User: The target is a helix-turn-helix transcriptional regulator from Paenibacillus: MFECRLKVILAERRMKQRELAEKTGVNEHTLSALVSERRPPSMEVAYKIAHALDLNVMEIWIYKPE

The starting antibody Fv, numbered sequentially along each chain, is: VH: QVQLVQSGAEVKKPGSSVKVSCKASGYTFKKHFLHWVRQAPGQGLEWMGVILAGFGLIDYNQRFKGRVTITADESTSTAYMELSSLRSEDTAVYYCARSNDDDGSLDYWGQGTLVTVSS VL: DIVMTQTPLSLSVTPGQPASISCRSSRSLEFGMFPFYPHWYLQKPGQSPQLLIYKVSDRFIGVPDRFSGSGSGTDFTLKISRVEAEDVGVYYCSQRLFPLVTFGQGTKLEIK

Co-folded model of the target and the binder:
Amino acid sequence: MFECRLKVILAERRMKQRELAEKTGVNEHTLSALVSERRPPSMEVAYKIAHALDLNVMEIWIYKPE
Amino acid sequence: QVQLVQSGAEVKKPGSSVKVSCKASGYTFKKHFLHWVRQAPGQGLEWMGVILAGFGLIDYNQRFKGRVTITADESTSTAYMELSSLRSEDTAVYYCARSNDDDGSLDYWGQGTLVTVSS
Amino acid sequence: DIVMTQTPLSLSVTPGQPASISCRSSRSLEFGMFPFYPHWYLQKPGQSPQLLIYKVSDRFIGVPDRFSGSGSGTDFTLKISRVEAEDVGVYYCSQRLFPLVTFGQGTKLEIK
Repeated sequence: MFECRLKVILAERRMKQRELAEKTGVNEHTLSALVSERRPPSMEVAYKIAHALDLNVMEIWIYKPE
Repeated sequence: QVQLVQSGAEVKKPGSSVKVSCKASGYTFKKHFLHWVRQAPGQGLEWMGVILAGFGLIDYNQRFKGRVTITADESTSTAYMELSSLRSEDTAVYYCARSNDDDGSLDYWGQGTLVTVSS
Repeated sequence: DIVMTQTPLSLSVTPGQPASISCRSSRSLEFGMFPFYPHWYLQKPGQSPQLLIYKVSDRFIGVPDRFSGSGSGTDFTLKISRVEAEDVGVYYCSQRLFPLVTFGQGTKLEIK
């Protein structure tokens, strides 16, 4: 299971979802679903988000065993 | 409307190189994955590689052992695929295709470019 | 290293009859949180491939509802409930292990 820290990271950086959407080209519906943890990202989306935030994918989606 | 328009057919000699272009319109080119896929006569589809220009991702099918180079010009929204050291087996239709972020499907394809390698 | 195997490789169908094409992946590609998404493409004679079904079962825009996809694990199926003349062509399943895309061998559909 993975914990998504995207909501926390955006709050820490004072970055709105729309700003991240513009940087990545990921649509706002997809970002809303990721921030609310309604569904996991594709690797395509994860790569683009991680790149835009200058983080590794595993700093945003943290593996939680069990 | 999303559109991918490729350069015209080419006839090449063995040992030479070919560079196929794919001009994108109707979307933000540098923010979307663009793939190259080829199809030899009577054969199936073979993935060659991918570029995500605005994010610095370029990756290749290792079967080509460094003979393929994929580049992009963001100012013209154009991707390029160059295949060097051509062999007769490289005779194929070469396609560019865009993938969807959410699922990796190849949702829009160029019209294809026939490259004929003949001695 | 992923092989997508299609059966049959060729199919001849009387108009109005159903058709079914199977696709098997050499291994399950579920790797933690990132979803695994097989897709189906149709290449009509003389045309570029076109997306038909994505994410196992979702029809791409403009695809008639006589096309359906199903499956899980390593086994996936494309069904055409009533084959029409415009459905002739070669059907490909695909799979992606980011960023690599792998295609099945293709299934040629002809009208009997």

Reply: All structures and binding changes here are computational predictions, not observations.

User: Light Pro35 rests against target Pro40. Does the antibody bind better with light P35L?

Reply: No, predicted binding is worse. Leucine finds no stable contact, although light Phe34 and Phe36 reach target Ser42 and Met43, respectively. Proline's rigid ring probably helps shape this CDR-L1 loop.

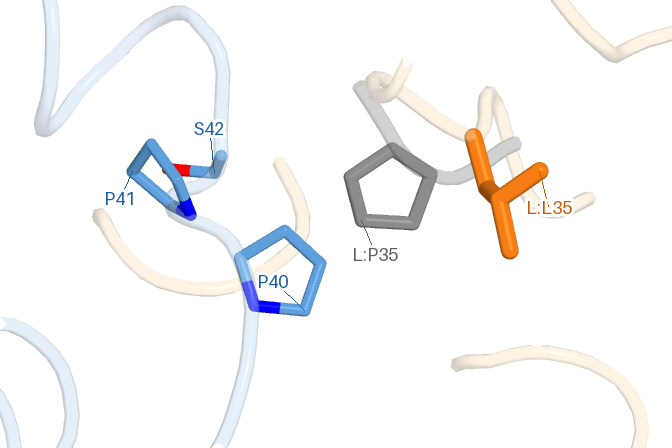
Light P35L near target Pro40, Pro41 and Ser42, with the old side chain gray, the new orange and the target blue. These views use one predicted model apiece and draw its polar contacts as dashes; the discussion ignores those that don't recur across predictions.

User: Heavy Phe33 touches target Glu44, while heavy Phe55 meets Thr24, Lys48 and His51. Would heavy F33I+F55Y leave binding unaffected?

Reply: No, predicted binding drops sharply. The antibody shifts, putting Ile33 against target Tyr47 and Tyr55 against Lys23, Thr24 and Gly25. Heavy Lys31 loses target Glu22 and Gly25. Either mutation could drive this rearrangement.

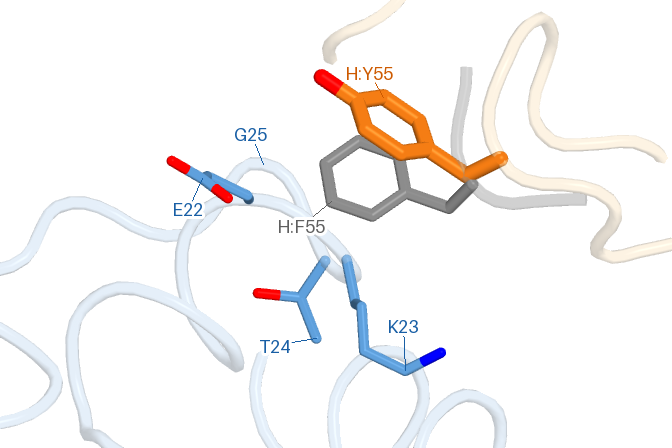
Heavy F55Y near target Lys23, Thr24 and Gly25, with the old binder overlaid on the new pose.

User: Heavy Gly54 only grazes target His51. With heavy G54K alone, would binding stay the same?

Reply: No, it is expected to decrease. Lysine reaches target Thr24 and Gly25 and hydrogen-bonds to Glu22's backbone. However, heavy Lys31 loses its own bond there, and heavy Phe55 loses its backbone bond to target His51. The new side chain apparently displaces useful interactions.

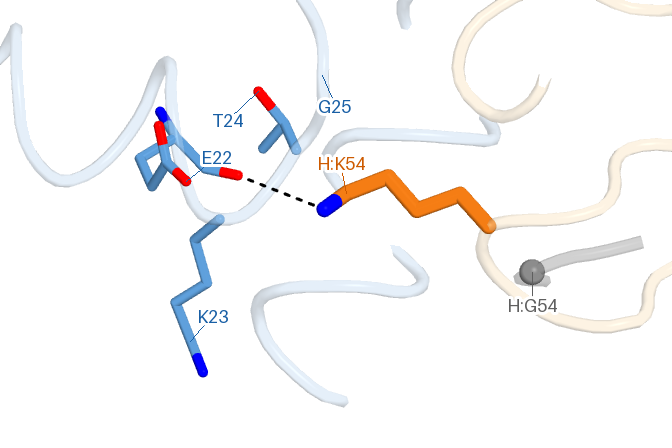
Heavy G54K beside target Glu22, Thr24 and Gly25.

User: Heavy Leu57, in CDR-H2, lies against target Tyr47. Does heavy L57F improve binding?

Reply: Yes, predicted binding improves, and this becomes the baseline. Phe57 meets the same tyrosine, while light Phe98 loses contact with it. A broad aromatic ring probably fits Tyr47 better than leucine's branched tip.

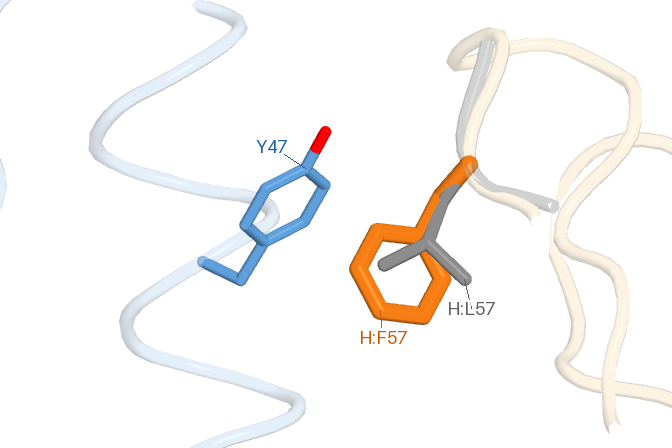
Heavy L57F beside target Tyr47.

User: Heavy Lys31 touches target Gly25 and hydrogen-bonds to Glu22 and Lys48; heavy Phe55 meets Thr24, Lys48 and His51. Is binding unaffected by heavy K31G+F55E?

Reply: No, modelled binding falls steeply. Gly31 keeps only the backbone bond to target Lys48, and Glu55 touches only His51. Lost packing is a plausible cause, though this step cannot separate the mutations.

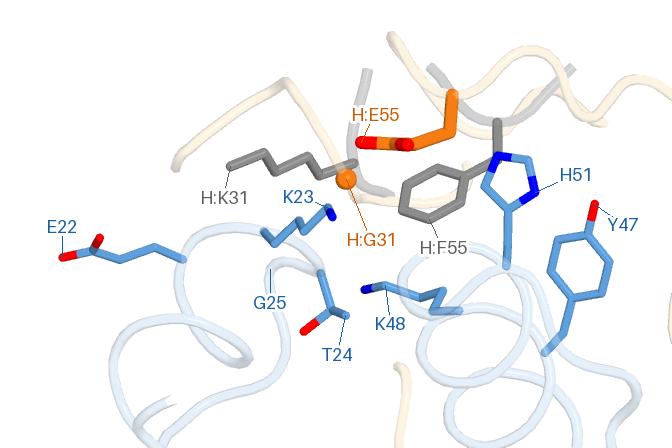
Heavy K31G+F55E with target Glu22, Gly25, Lys48 and His51.

User: In the baseline, heavy Phe33 contacts target Glu44 and Lys48, sharing the latter with heavy Phe55. Would binding hold steady with heavy F33N+F55N?

Reply: No, it is predicted to weaken greatly, with no reliable bound arrangement. Two small polar amides probably cannot replace the rings' packing surface, but their individual effects are unknown.

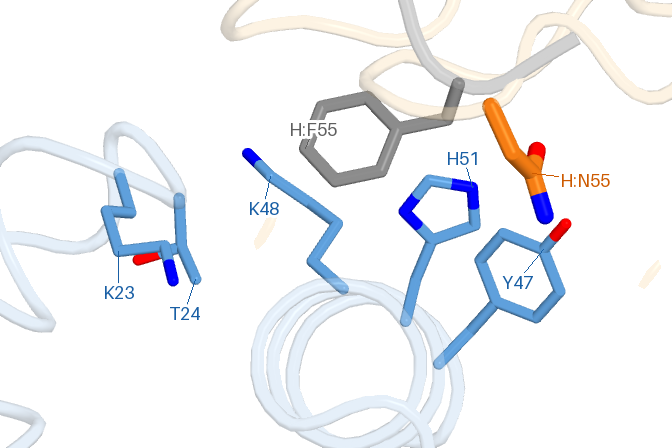
Heavy F55N overlaid on the earlier pose, near target Thr24, Lys48 and His51.

User: Light Phe98, in CDR-L3, sits against target Met43 and Glu44. Is binding better with light F98L?

Reply: No, the prediction is worse. Leucine keeps Met43 but loses Glu44, and nearby light-chain contacts rearrange. The larger ring seems better able to span both helix residues.

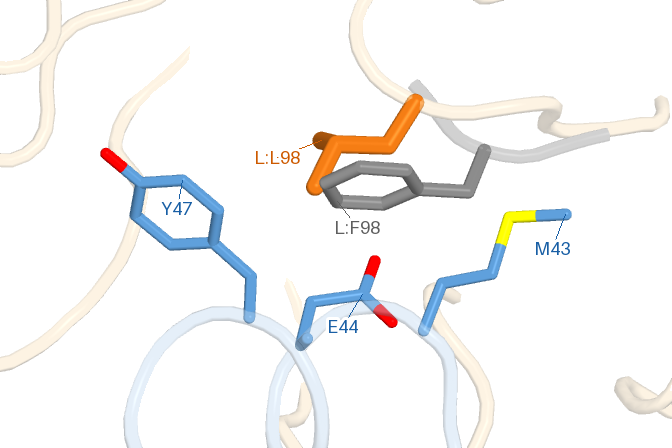
Light F98L with target Met43, Glu44 and Tyr47.

User: Heavy Leu52 touches target Tyr47 and Lys48. Heavy Asp101 forms a salt bridge with that lysine and a backbone hydrogen bond to Ser42. Would heavy L52I+D101Y leave binding intact?

Reply: No, computed binding drops sharply, and the placement is too uncertain to describe contacts. Removing the negative charge is a likely contributor, although isoleucine's different branching could also matter.

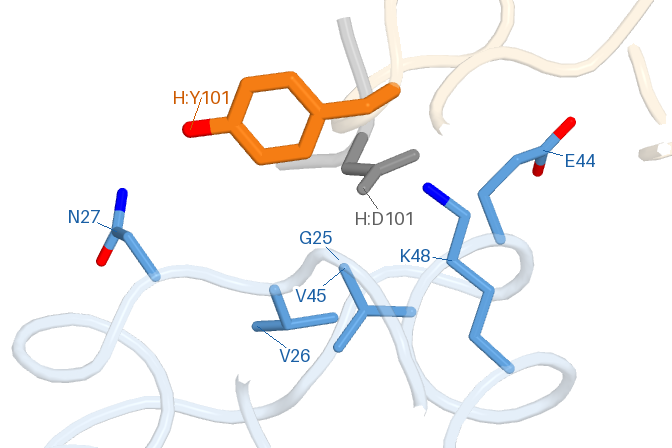
Heavy D101Y near target Glu44, Val45 and Lys48.

User: Heavy Phe57 rests on target Tyr47. If heavy F57I is the only change, does binding stay level?

Reply: No, a large decrease is predicted. Isoleucine scarcely reaches Tyr47, and heavy Leu52 loses it, though light Phe98 regains it. Hydrophobicity alone seems insufficient: branching near the backbone may deny isoleucine the reach of leucine or phenylalanine.

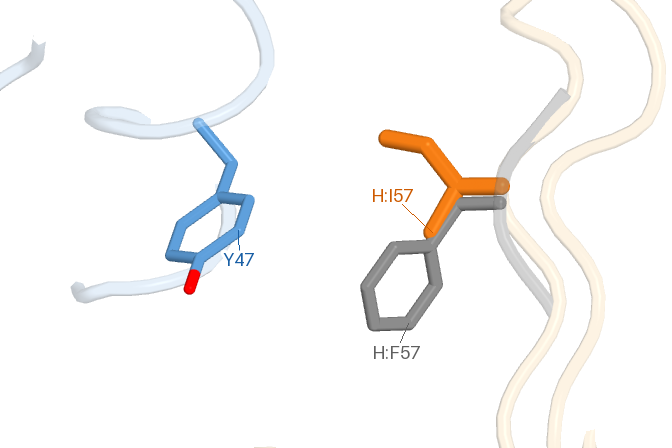
Heavy F57I beside target Tyr47.

User: Light Phe34 nestles among target Pro41, Met43, Ala46 and Val57, while light Phe98 covers Met43 and Glu44. Does light F34V+F98L strengthen binding?

Reply: No, predicted binding is far worse, and no dependable pose emerges. F98L is already unfavorable alone; the small valine probably adds to the loss by underfilling a hydrophobic patch.

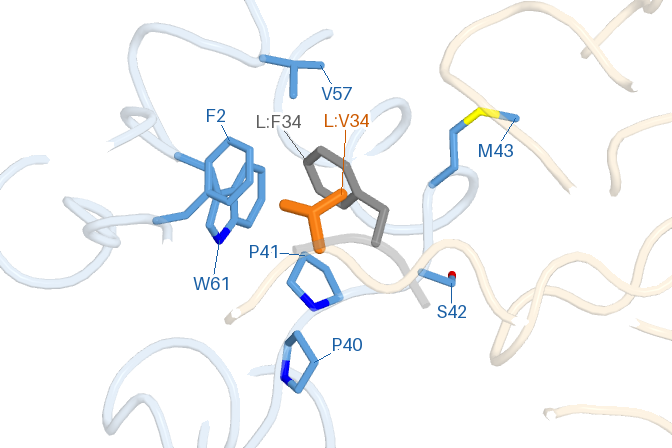
Light F34V among target Pro41, Met43 and Val57.

User: Light Met33 touches target Phe2 and Trp61, both on strands. Is it true that light M33I leaves binding unaffected?

Reply: Yes, predicted binding is essentially unchanged, so the baseline keeps methionine. Isoleucine retains target Phe2 and trades Trp61 for Met58, plausibly an even exchange of hydrophobic contacts.

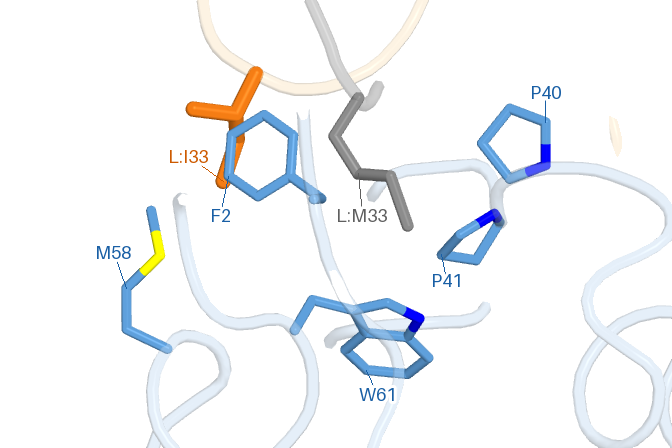
Light M33I with target Phe2, Met58 and Trp61.

User: Heavy Phe55 spans target Thr24, Lys48 and His51, and light Met33 spans Phe2 and Trp61. Would binding remain the same with heavy F55H + light M33Y?

Reply: No, it is expected to fall greatly. His55 touches and hydrogen-bonds to target His51 only. Tyr33 adds target Pro40 and Pro41, but light Phe34 loses Ala46 and Val57. Reduced packing at either site could be responsible.

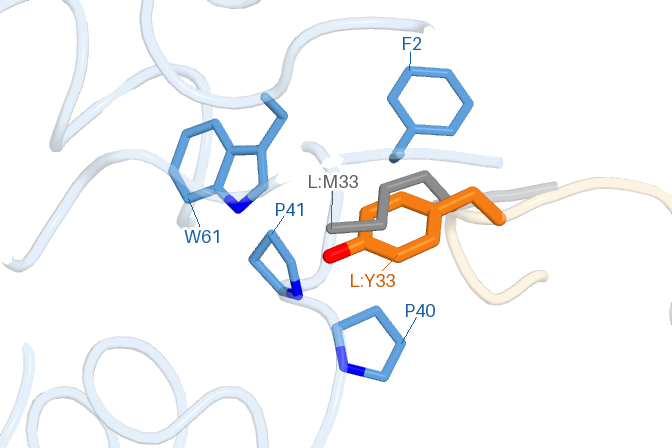
Light M33Y with target Phe2, Pro40, Pro41 and Trp61.

User: Heavy Leu52 leans on target Tyr47 and Lys48. Does heavy L52V bind better?

Reply: No, it is modelled to bind worse. Valine makes no lasting contact, although heavy Phe55 picks up target Tyr47. One carbon shorter, it probably cannot reach the helix.

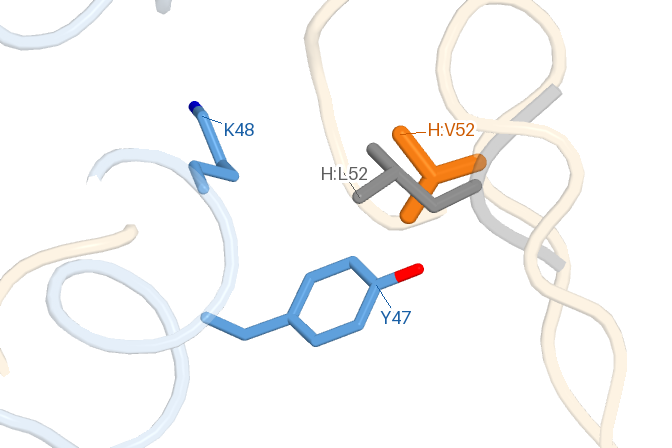
Heavy L52V beside target Tyr47 and Lys48.

User: Heavy Asp101, in CDR-H3, engages target Ser42 and Lys48. Would heavy D101Y by itself leave binding unchanged?

Reply: No, predicted binding drops steeply, without a trustworthy pose, even with heavy Leu52 intact. Bulky, neutral tyrosine cannot form the salt bridge to Lys48, which likely explains the loss.

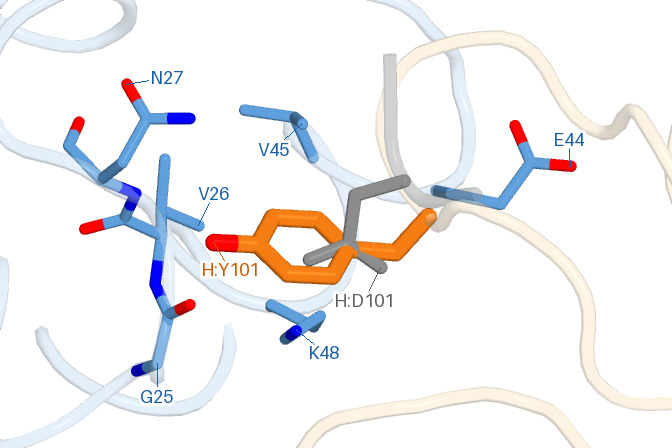
Heavy D101Y overlaid on the earlier pose, near target Glu44, Val45 and Lys48.

User: Light Arg96 forms a salt bridge with target Glu44. With only light R96Y, is binding the same?

Reply: No, computed binding decreases greatly, and the antibody cannot be placed reliably. The acidic Glu44 probably needs a positive partner, which tyrosine cannot supply.

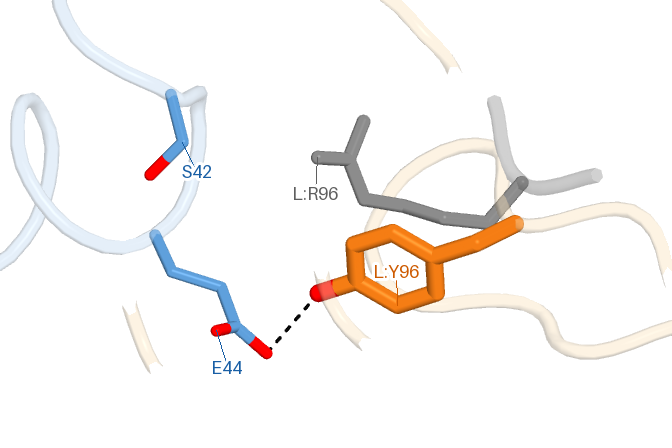
Light R96Y near target Ser42 and Glu44.

User: Light Phe34 contacts target Pro41, Met43, Ala46 and Val57. Does light F34L improve binding?

Reply: No, predicted binding is weaker. Leucine touches only target Ser42 and Met43, suggesting that a smaller aliphatic side chain cannot cover this patch as the ring does.

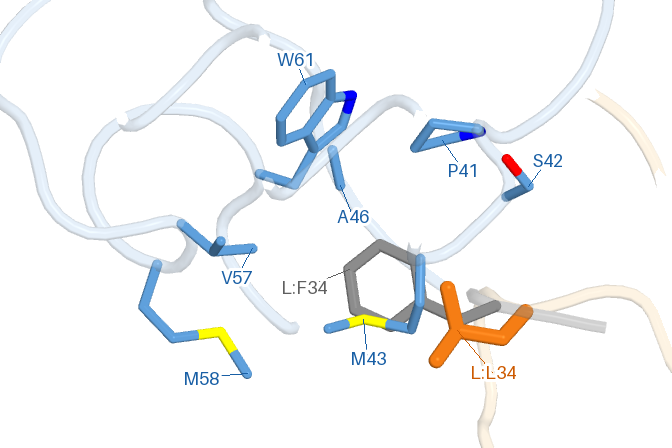
Light F34L with target Pro41, Ser42, Met43, Ala46 and Val57.

User: Heavy Lys31 engages target Glu22, Gly25 and Lys48, while light Met33 meets Phe2 and Trp61. Would heavy K31Y + light M33F leave binding unaffected?

Reply: No, predicted binding rises, and both mutations join the baseline. Each position keeps its partners, with heavy Tyr31 adding target Thr24 and light Phe33 adding Pro40 and Pro41. Heavy Asp101 loses packing against target Lys48 but keeps the salt bridge. Broader aromatic coverage probably helps, though neither mutation can be credited alone.

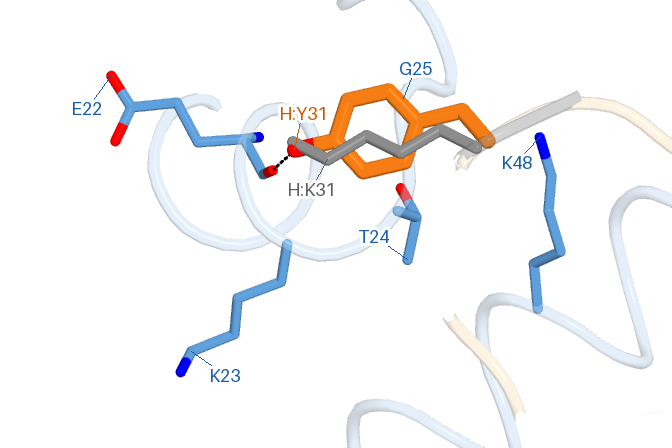
Heavy K31Y with target Glu22, Thr24, Gly25 and Lys48.

User: Which design is best overall, and what does this target want?

Reply: The best predicted binder, with a moderately confident interface, carries heavy K31Y+L57F and light M33F: VH: QVQLVQSGAEVKKPGSSVKVSCKASGYTFKYHFLHWVRQAPGQGLEWMGVILAGFGFIDYNQRFKGRVTITADESTSTAYMELSSLRSEDTAVYYCARSNDDDGSLDYWGQGTLVTVSS VL: DIVMTQTPLSLSVTPGQPASISCRSSRSLEFGFFPFYPHWYLQKPGQSPQLLIYKVSDRFIGVPDRFSGSGSGTDFTLKISRVEAEDVGVYYCSQRLFPLVTFGQGTKLEIK

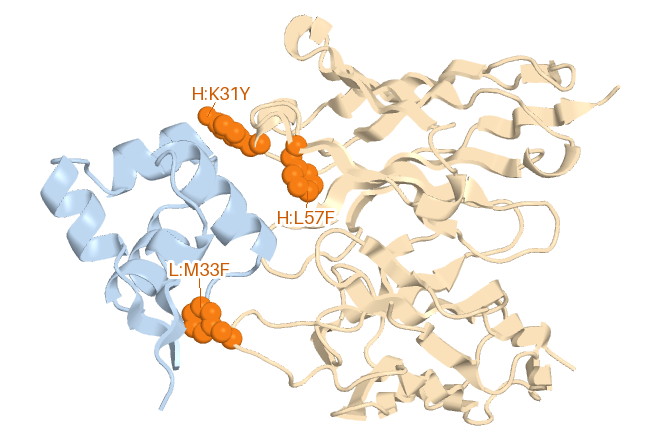
The final complex, with the target pale blue, the binder pale orange and mutated side chains as orange spheres.

The predictions favor two salt bridges to one target helix, surrounded by hydrophobic packing. Keep a negative side chain at heavy 101 for target Lys48 and a positive one at light 96 for Glu44, and avoid tyrosine at either.

Around them, phenylalanine is favored at heavy 57 against target Tyr47, at light 34 over Pro41, Met43, Ala46 and Val57, and at light 98 across Met43 and Glu44. Heavy Leu52 appears to supply reach, and light Pro35 loop shape. Heavy Phe33 and Phe55 look worth retaining, and heavy Tyr31 with light Phe33 worth adding, though that evidence comes from paired mutations. Light 33 also tolerates isoleucine.

Otherwise, the predictions discourage shrinking these packing side chains or replacing heavy Gly54 with lysine, whose new contacts come at the expense of existing hydrogen bonds.